# Editing a minibinder against a D-Ala-D-Ala carboxypeptidase family metallohydrolase

The target, a metallohydrolase from Pseudomonadota: MSERISPHFRRGEFACSCGCGFDTVDHGTLEILEATREHFGVPVTVTSGCRCPEYNARIGGAAHSQHKVSRAADIQVKGVDPDEVHDWIDANFPFVSLGRYDTFTHVDTRSDGPARWDG

The starting binder, 86 residues long: RLAIRIARYMLRHNTKAFIRMLARRAKKYGKSAANFLRAVARLARKHPKLARRLRRYIRLIRSGRISRRDIRGLAKLLRAIKRALR

In silico complex, binder last:
């Protein structure tokens, strides 16, 4: 099991899906995920954390994706509609950037935010 | 009841994003903004002049009377608090 980096998350949960080992996460992003976990009281799954440049390009990710700089996480909250997750984070942490998707919520701590978009 | 560790992070790293959010959507996010600023006032408790100035902005936000000039002044105040807490 990978190193625990906060009460509910381990470093390996943020690792790039390609297996390259890129697995850092911005402290602010981690804090938002912890607050989300605490609020909903159920497991939060990181469906995408870090993306190395090669993997990001392969899957068609944006050239300036915040996943490439460890500031982003795509998450699902067990049993909770992605829109409810999005709306709760929006109401409580309006200073972070959020992407609304059908099956997950994108959150990132980009310095030039806050951005809002529909996927 | 914004967690102090999140407020510390925001003060250090996201002040510009906070100010942009206020400039565009102060009415929608007045409660969240006030909660953040209350947490910053707690961080600045050993700097009472700065904390008092901050509480004035909290009142303006909650009353819906915060102007663009007020938002610029708040930005300067948050930078001063950030320096004082270094």
């Amino acid at each position: 099991m990978s190193e625990r980096i906060s009460p509910h998350f381990r470093r390996g949960e943020f690792a790039c899906s390609c297996g390259c080992g890129f697995d850092t996460v911005d402290h602010g992003t981690l804090e938002i995920l912890e607050a989300t976990r605490e609020h909903f009281g159920v497991p939060v799954t990181v469906t995408s954390g870090c993306r190395c440049p090669e993997y990001n390009a392969r899957i068609g990710g944006a050239a300036h994706s915040q996943h490439k700089v460890s500031r982003a996480a795509d998450i699902q909250v067990k049993g909770v509609d992605p829109d409810e997750v999005h709306d709760w984070i929006d109401a409580n942490f309006p200073f972070v950037s959020l992407g609304r998707y059908d099956t997950f919520t994108h959150v990132d701590t980009r310095s030039d935010g806050p951005a809002r978009w529909d996927g | 009841r914004l967690a102090i560790r999140i407020a510390r992070y925001m003060l250090r790293h996201n002040t510009k994003a906070f100010i942009r959010m206020l400039a565009r959507r102060a009415k929608k996010y007045g409660k969240s903004a006030a909660n953040f600023l209350r947490a910053v006032a707690r961080l600045a408790r050993k700097h009472p002049k700065l904390a008092r100035r901050l509480r004035r902005y909290i009142r303006l936000i909650r009353s819906g009377r915060i102007s663009r000039r007020d938002i610029r002044g708040l930005a300067k105040l948050l930078r001063a608090i950030k320096r004082a807490l270094r």

The site has three parts. On one side are target D26 and the helix running from H27 through E38. In the middle, target D90 to V96 present a largely hydrophobic surface around P94 and F95, and alongside lies the target loop from T109 to P114. The binder meets them with its first two helices.

Every structure and outcome here is computed rather than measured, with each effect judged by comparing predicted interfaces. Each step edits the incumbent, meaning the best design so far. Residues belong to the binder unless marked as the target's.

## Helix 1 between target D26 and F95

The first step is M10F, replacing a methionine that rests on target F95. The edit would seem to leave predicted affinity higher, and it is kept. The ring retains target F95 and also reaches I32, V96 and T109, while the binder's R24 gains a hydrogen bond to the backbone of target P114. The broader side chain probably fills this hydrophobic recess more completely.

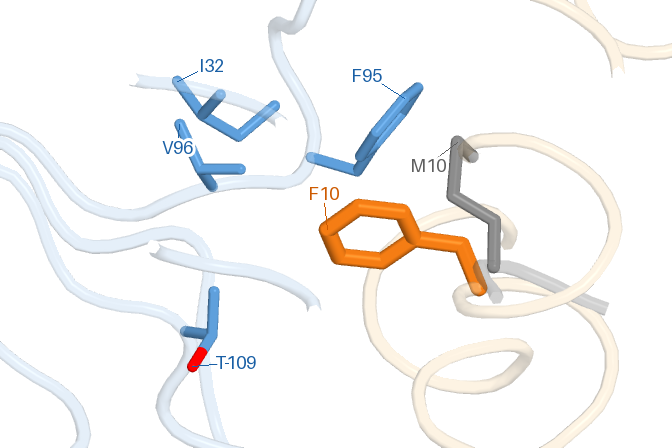
M10F beside target I32, F95, V96 and T109, with the old side chain gray, the new one orange and target residues blue. Only one of the repeated predictions is pictured each time, with dashes for its possible hydrogen bonds; only those that persist from model to model count as bonds in the text.

Next comes Y9F. The tyrosine lies against target D26, H27 and G28 and hydrogen bonds to target D26 and R71. Carrying this edit, the binder is expected to attach much less firmly. F9 touches only target H27 and G28, F10 loses target T109, and N14 loses its bond to the backbone of target R110. The hydroxyl appears to help position the helix in this incumbent.

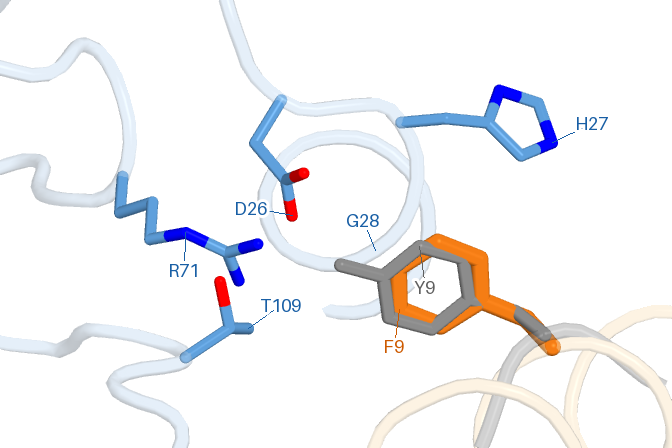
Y9F with target D26, H27, G28, R71 and T109.

Y9L replaces the same tyrosine, and its bonds to target D26 and R71, with a branched aliphatic group. Against the incumbent, the prediction is worse. Leucine reaches only target H27, and R20 and R24 lose contacts along the target's S111 to P114 stretch. The missing hydrogen bonds are again a plausible cause, though the contacts don't explain why leucine costs less than phenylalanine.

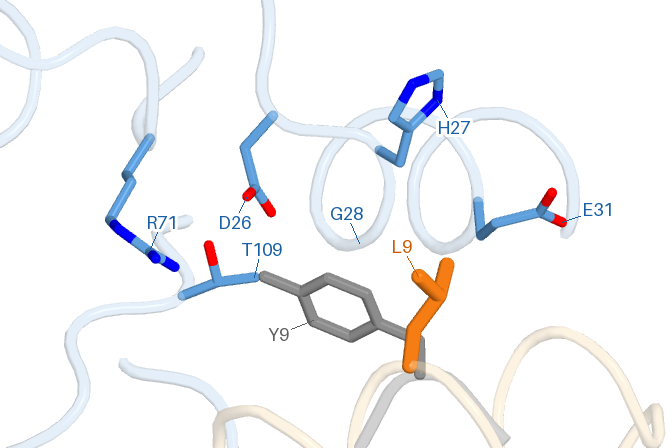
Y9L with target D26, H27, G28, E31, R71 and T109.

R5A, F18S and F36M arrive together. R5 forms a salt bridge with target E31, and both phenylalanines lean on target F95. Modelled binding deteriorates sharply, and the binder can no longer be placed reliably on the target. Removing a charge pair and two aromatic rings may cost too much at once, but the blame cannot be divided.

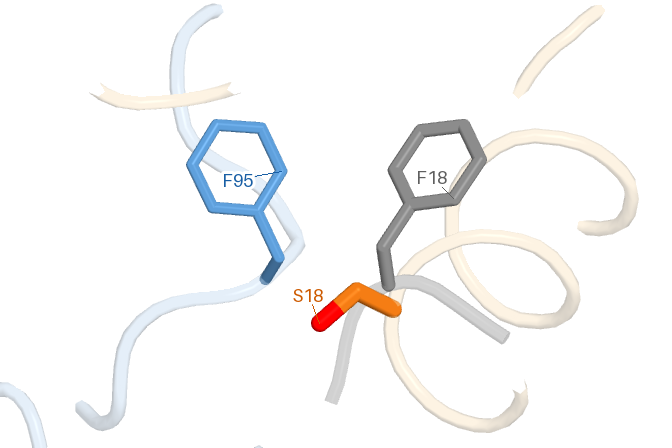
F18S beside target F95.

The following step combines L2R, Y9F and G30A. L2 touches target A35, Y9 still bonds to target D26 and R71, and G30 in helix 2 makes no lasting target contact. Predicted affinity comes out higher, so all three join M10F in the incumbent.

R2 forms salt bridges with target E31 and E38 and lies along E34 and A35. F9 sits against target D26 and G28 without hydrogen bonds, and A30 stays off the interface. Since Y9F alone is harmful, a long cation meeting the acidic helix is the likeliest compensation, although this step does not separate L2R from G30A.

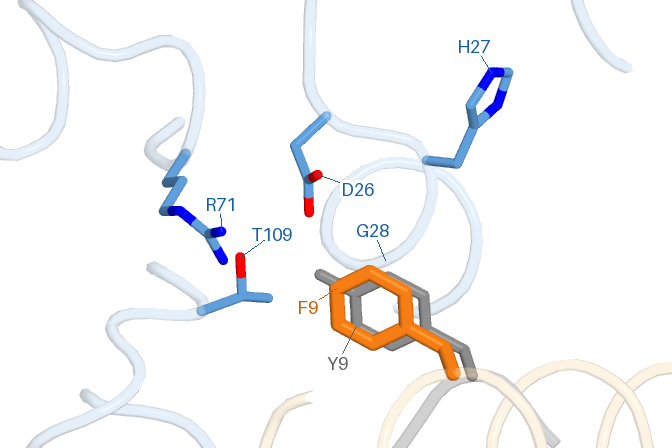
Y9F among target D26, H27, G28, R71 and T109.

## The hydrophobic centre and its rim

F10Y adds a hydroxyl to the ring nestled among target I32, F95, V96 and T109. With it, the binder is predicted to hold far less firmly. Tyrosine keeps target F95 and V96 but loses I32 and T109. Burying a hydroxyl is costly without a hydrogen bond partner, and none appears on the target, which may explain the poor fit.

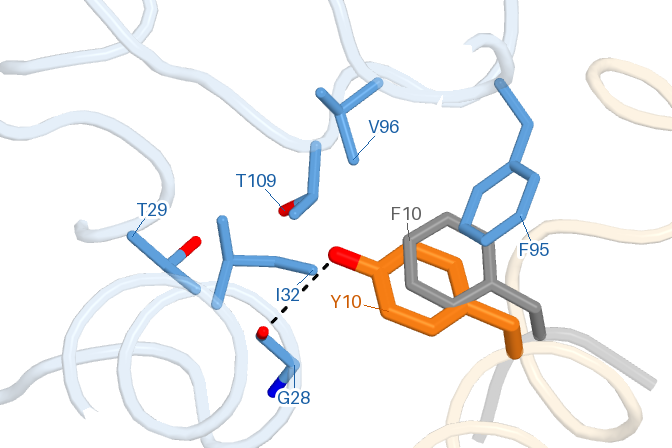
F10Y with target G28, T29, I32, F95, V96 and T109.

A17F enlarges a helix 1 alanine that only grazes target F95, S111, G113 and P114. The computed result is far worse than the incumbent's. The ring does contact target G113 and P114, but it may be too bulky to let the helix settle against this loop. A lightly contacting residue need not have spare room around it.

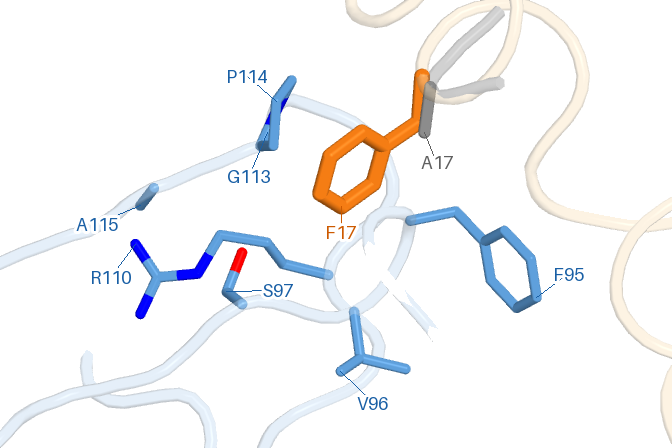
A17F with target F95, V96, S97, R110, G113, P114 and A115.

On helix 2, S32A removes a hydroxyl that bonds to the backbone of target A91, from a residue that also touches target N92 and P94. Predicted binding improves, and the edit is carried forward. Alanine keeps both packing contacts without the hydrogen bond. Perhaps that bond barely repays the cost of stripping water from serine, and alanine's stronger preference for helices may help too.

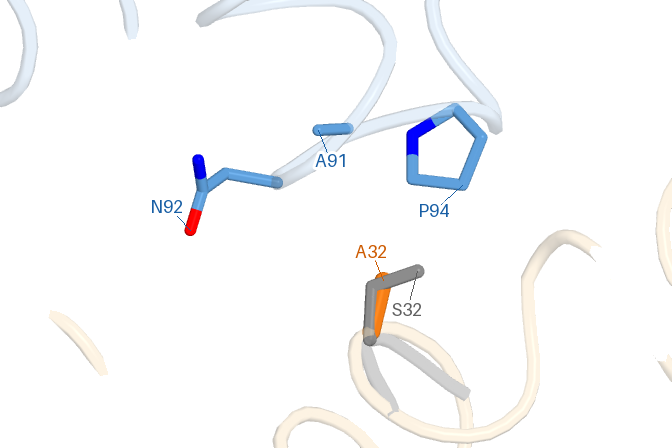
S32A beside target A91, N92 and P94.

F18Y puts a hydroxyl on another ring that meets target F95. This seems to leave predicted affinity about where it was, so F18 stays. Tyrosine makes the same contact, and its hydroxyl can presumably find solvent more easily here than at position 10.

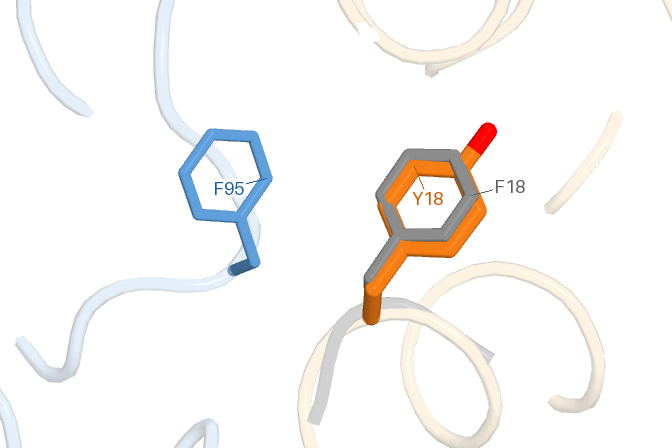
F18Y beside target F95.

## The target's acidic helix

R5H swaps out the arginine that lies against target E31 and pairs with its charge. The binder is expected to attach about as firmly as before, and the incumbent stands. Histidine still touches target E31 but forms no salt bridge, while R2 loses packing with target E38 and I6 with target I32. The bridge from position 5 looks dispensable, perhaps because R2 also engages that glutamate.

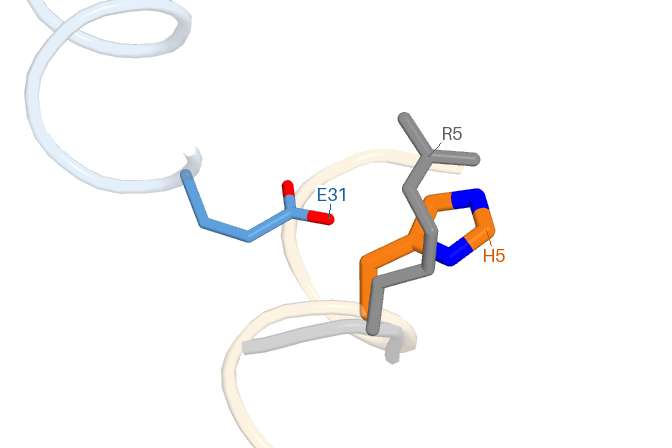
R5H beside target E31.

R2I replaces the arginine that now bridges to target E31, E34 and E38 and covers A35. Compared with the incumbent, it is predicted to be worse. Isoleucine merely brushes target N92 and F93, and I6 loses its contacts with target I32 and F95. A short hydrocarbon cannot pair with glutamates, which supports the idea that charge and reach matter here.

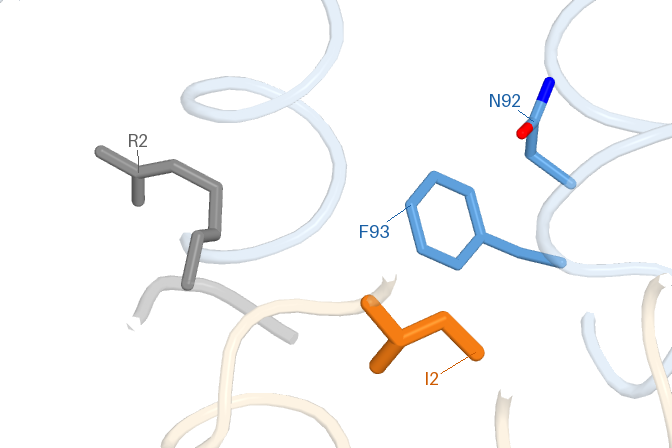
R2I near target N92 and F93, with the earlier binder superimposed on the new pose.

## Both helices across target D90 to P114

One step brings F10Y, N14H and A32L. F10 contacts target F95, V96 and T109, N14 bonds to the backbone of target T109 and R110, and A32 sits on target N92 and P94. Computed binding deteriorates severely, leaving no trustworthy arrangement from which to read contacts. F10Y is already damaging alone, so this says little about the other two edits.

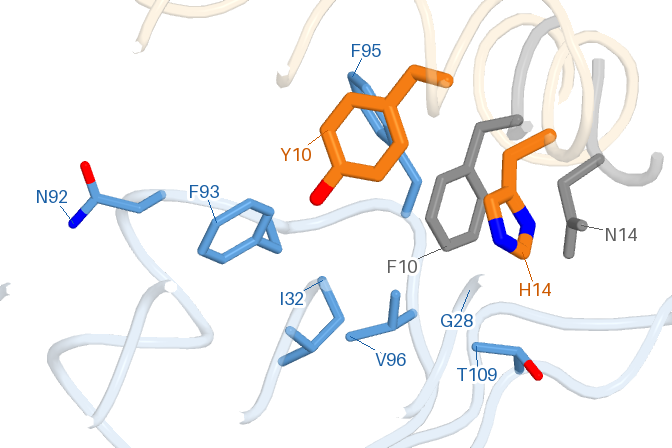
F10Y and N14H with target G28, I32, N92, F93, F95, V96 and T109.

Y29M changes a helix 2 tyrosine that rests on target D90 and P94 and hydrogen bonds to D90. Affinity would seem to be lower in the prediction. Methionine keeps only target P94, and K28 loses its salt bridge to target D90. R25 takes over that bridge but comes close to the like charge of target R116, while M21 picks up target F95. The tyrosine probably supports a more favorable arrangement around the aspartate.

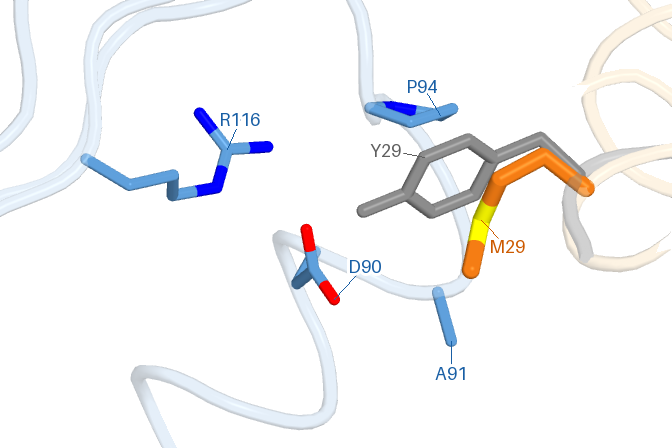
Y29M with target D90, A91, P94 and R116.

R5L, F10I and Y29N alter, respectively, the salt bridge to target E31, the ring on target F95, V96 and T109, and the tyrosine on target D90 and P94. Carrying all three, the binder is expected to hold much less firmly. L5 touches target E31 without a charge pair, I10 keeps only target F95, and N29 only target P94. F36 also loses target F95, although M21 gains it and F9 reaches target T109. Shortening three interface side chains likely thins the packing, but their separate shares are unknown.

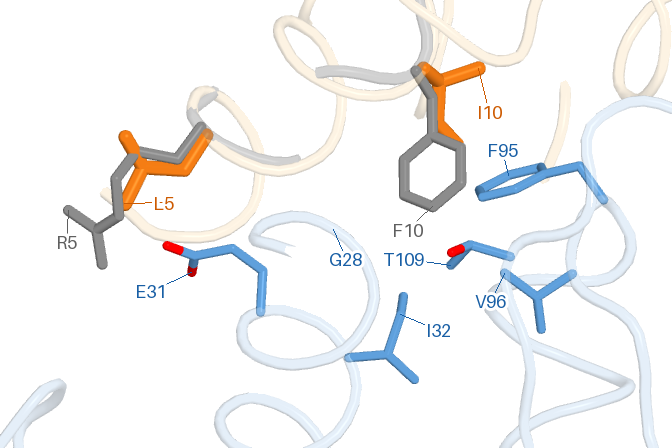
F10I and R5L with target G28, E31, I32, F95, V96 and T109.

F9L, R20K and Y29P also come as a set. F9 lies on target D26, H27 and G28, R20 bonds to the backbone of target D112 and G113, and Y29 engages target D90 and P94. The prediction falls far below the incumbent. Lysine preserves the backbone bonds, but L9 keeps only target H27 and P29 only target P94. R2 and I6 lose packing, and R25 again pairs with target D90 near target R116. Proline may also distort helix 2, though nothing isolates that effect.

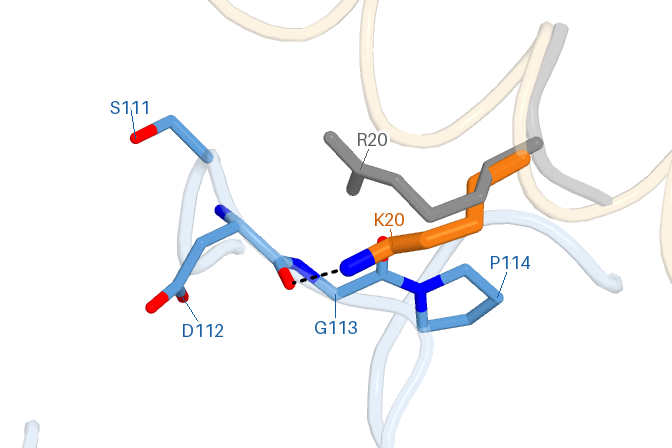
R20K with target S111, D112, G113 and P114.

## Along the face of helix 1

R2N puts a neutral amide in place of the arginine paired with target E31, E34 and E38. Modelled binding deteriorates. Asparagine hydrogen bonds to the side chain and backbone of target E31, and R20 gains a bond to the backbone of target S111. These apparently cannot replace the salt bridges, consistent with the isoleucine result.

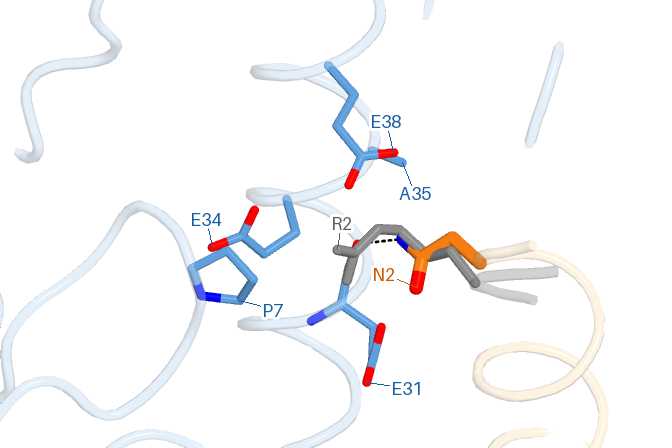
R2N with target P7, E31, E34, A35 and E38.

F9D, F10L and R20N edit the ring on target D26 to G28, the ring on target F95, V96 and T109, and the arginine on target D112 and G113. Predicted affinity stays about level, and the incumbent is retained. D9 hydrogen bonds to target H27 and touches G28, L10 contacts only target F95, and N20 keeps the backbone bond to target G113. A17 now meets target G113 and forms a backbone-to-backbone bond with target S111. The new polar contacts may offset the reduced packing.

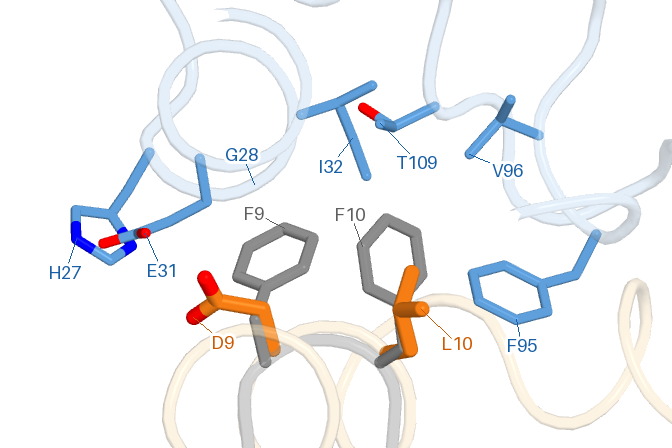
F9D and F10L with target H27, G28, E31, I32, F95, V96 and T109.

## The interface as a whole

The best design carries L2R, Y9F, M10F, G30A and S32A. It is predicted to bind far better than the start, with a confidently modelled interface.

Its sequence: RRAIRIARFFLRHNTKAFIRMLARRAKKYAKAAANFLRAVARLARKHPKLARRLRRYIRLIRSGRISRRDIRGLAKLLRAIKRALR

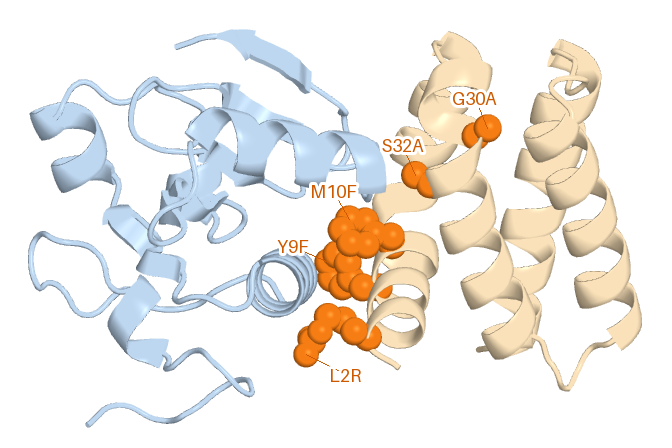
The final complex, with the target pale blue, the binder pale orange and side chains that differ from the start as orange spheres.

The predictions favor a hydrophobic centre with polar anchors around it. In the centre, phenylalanine at position 10 covers target F95, V96 and T109, while I6, F18, M21 and F36 add packing around target P94 and F95. At the edges, they favor arginine at position 2 for the target's glutamates and tyrosine at 29, beside K28, for target D90. N14 and R20 supply hydrogen bonds to the target's loop backbone, and alanine suits positions 17 and 32.

Histidine at 5 and tyrosine at 18 are tolerated. Position 9 depends on context: tyrosine beats phenylalanine and leucine as single edits, so the final F9 is not evidence of a preference. Leucine at 10 is tolerated in the one combination tried. The predictions argue against a hydroxyl on the ring at 10, a bulky ring at 17, losing the charge at 2 or the tyrosine at 29, and stripping R5, F18 and F36 together.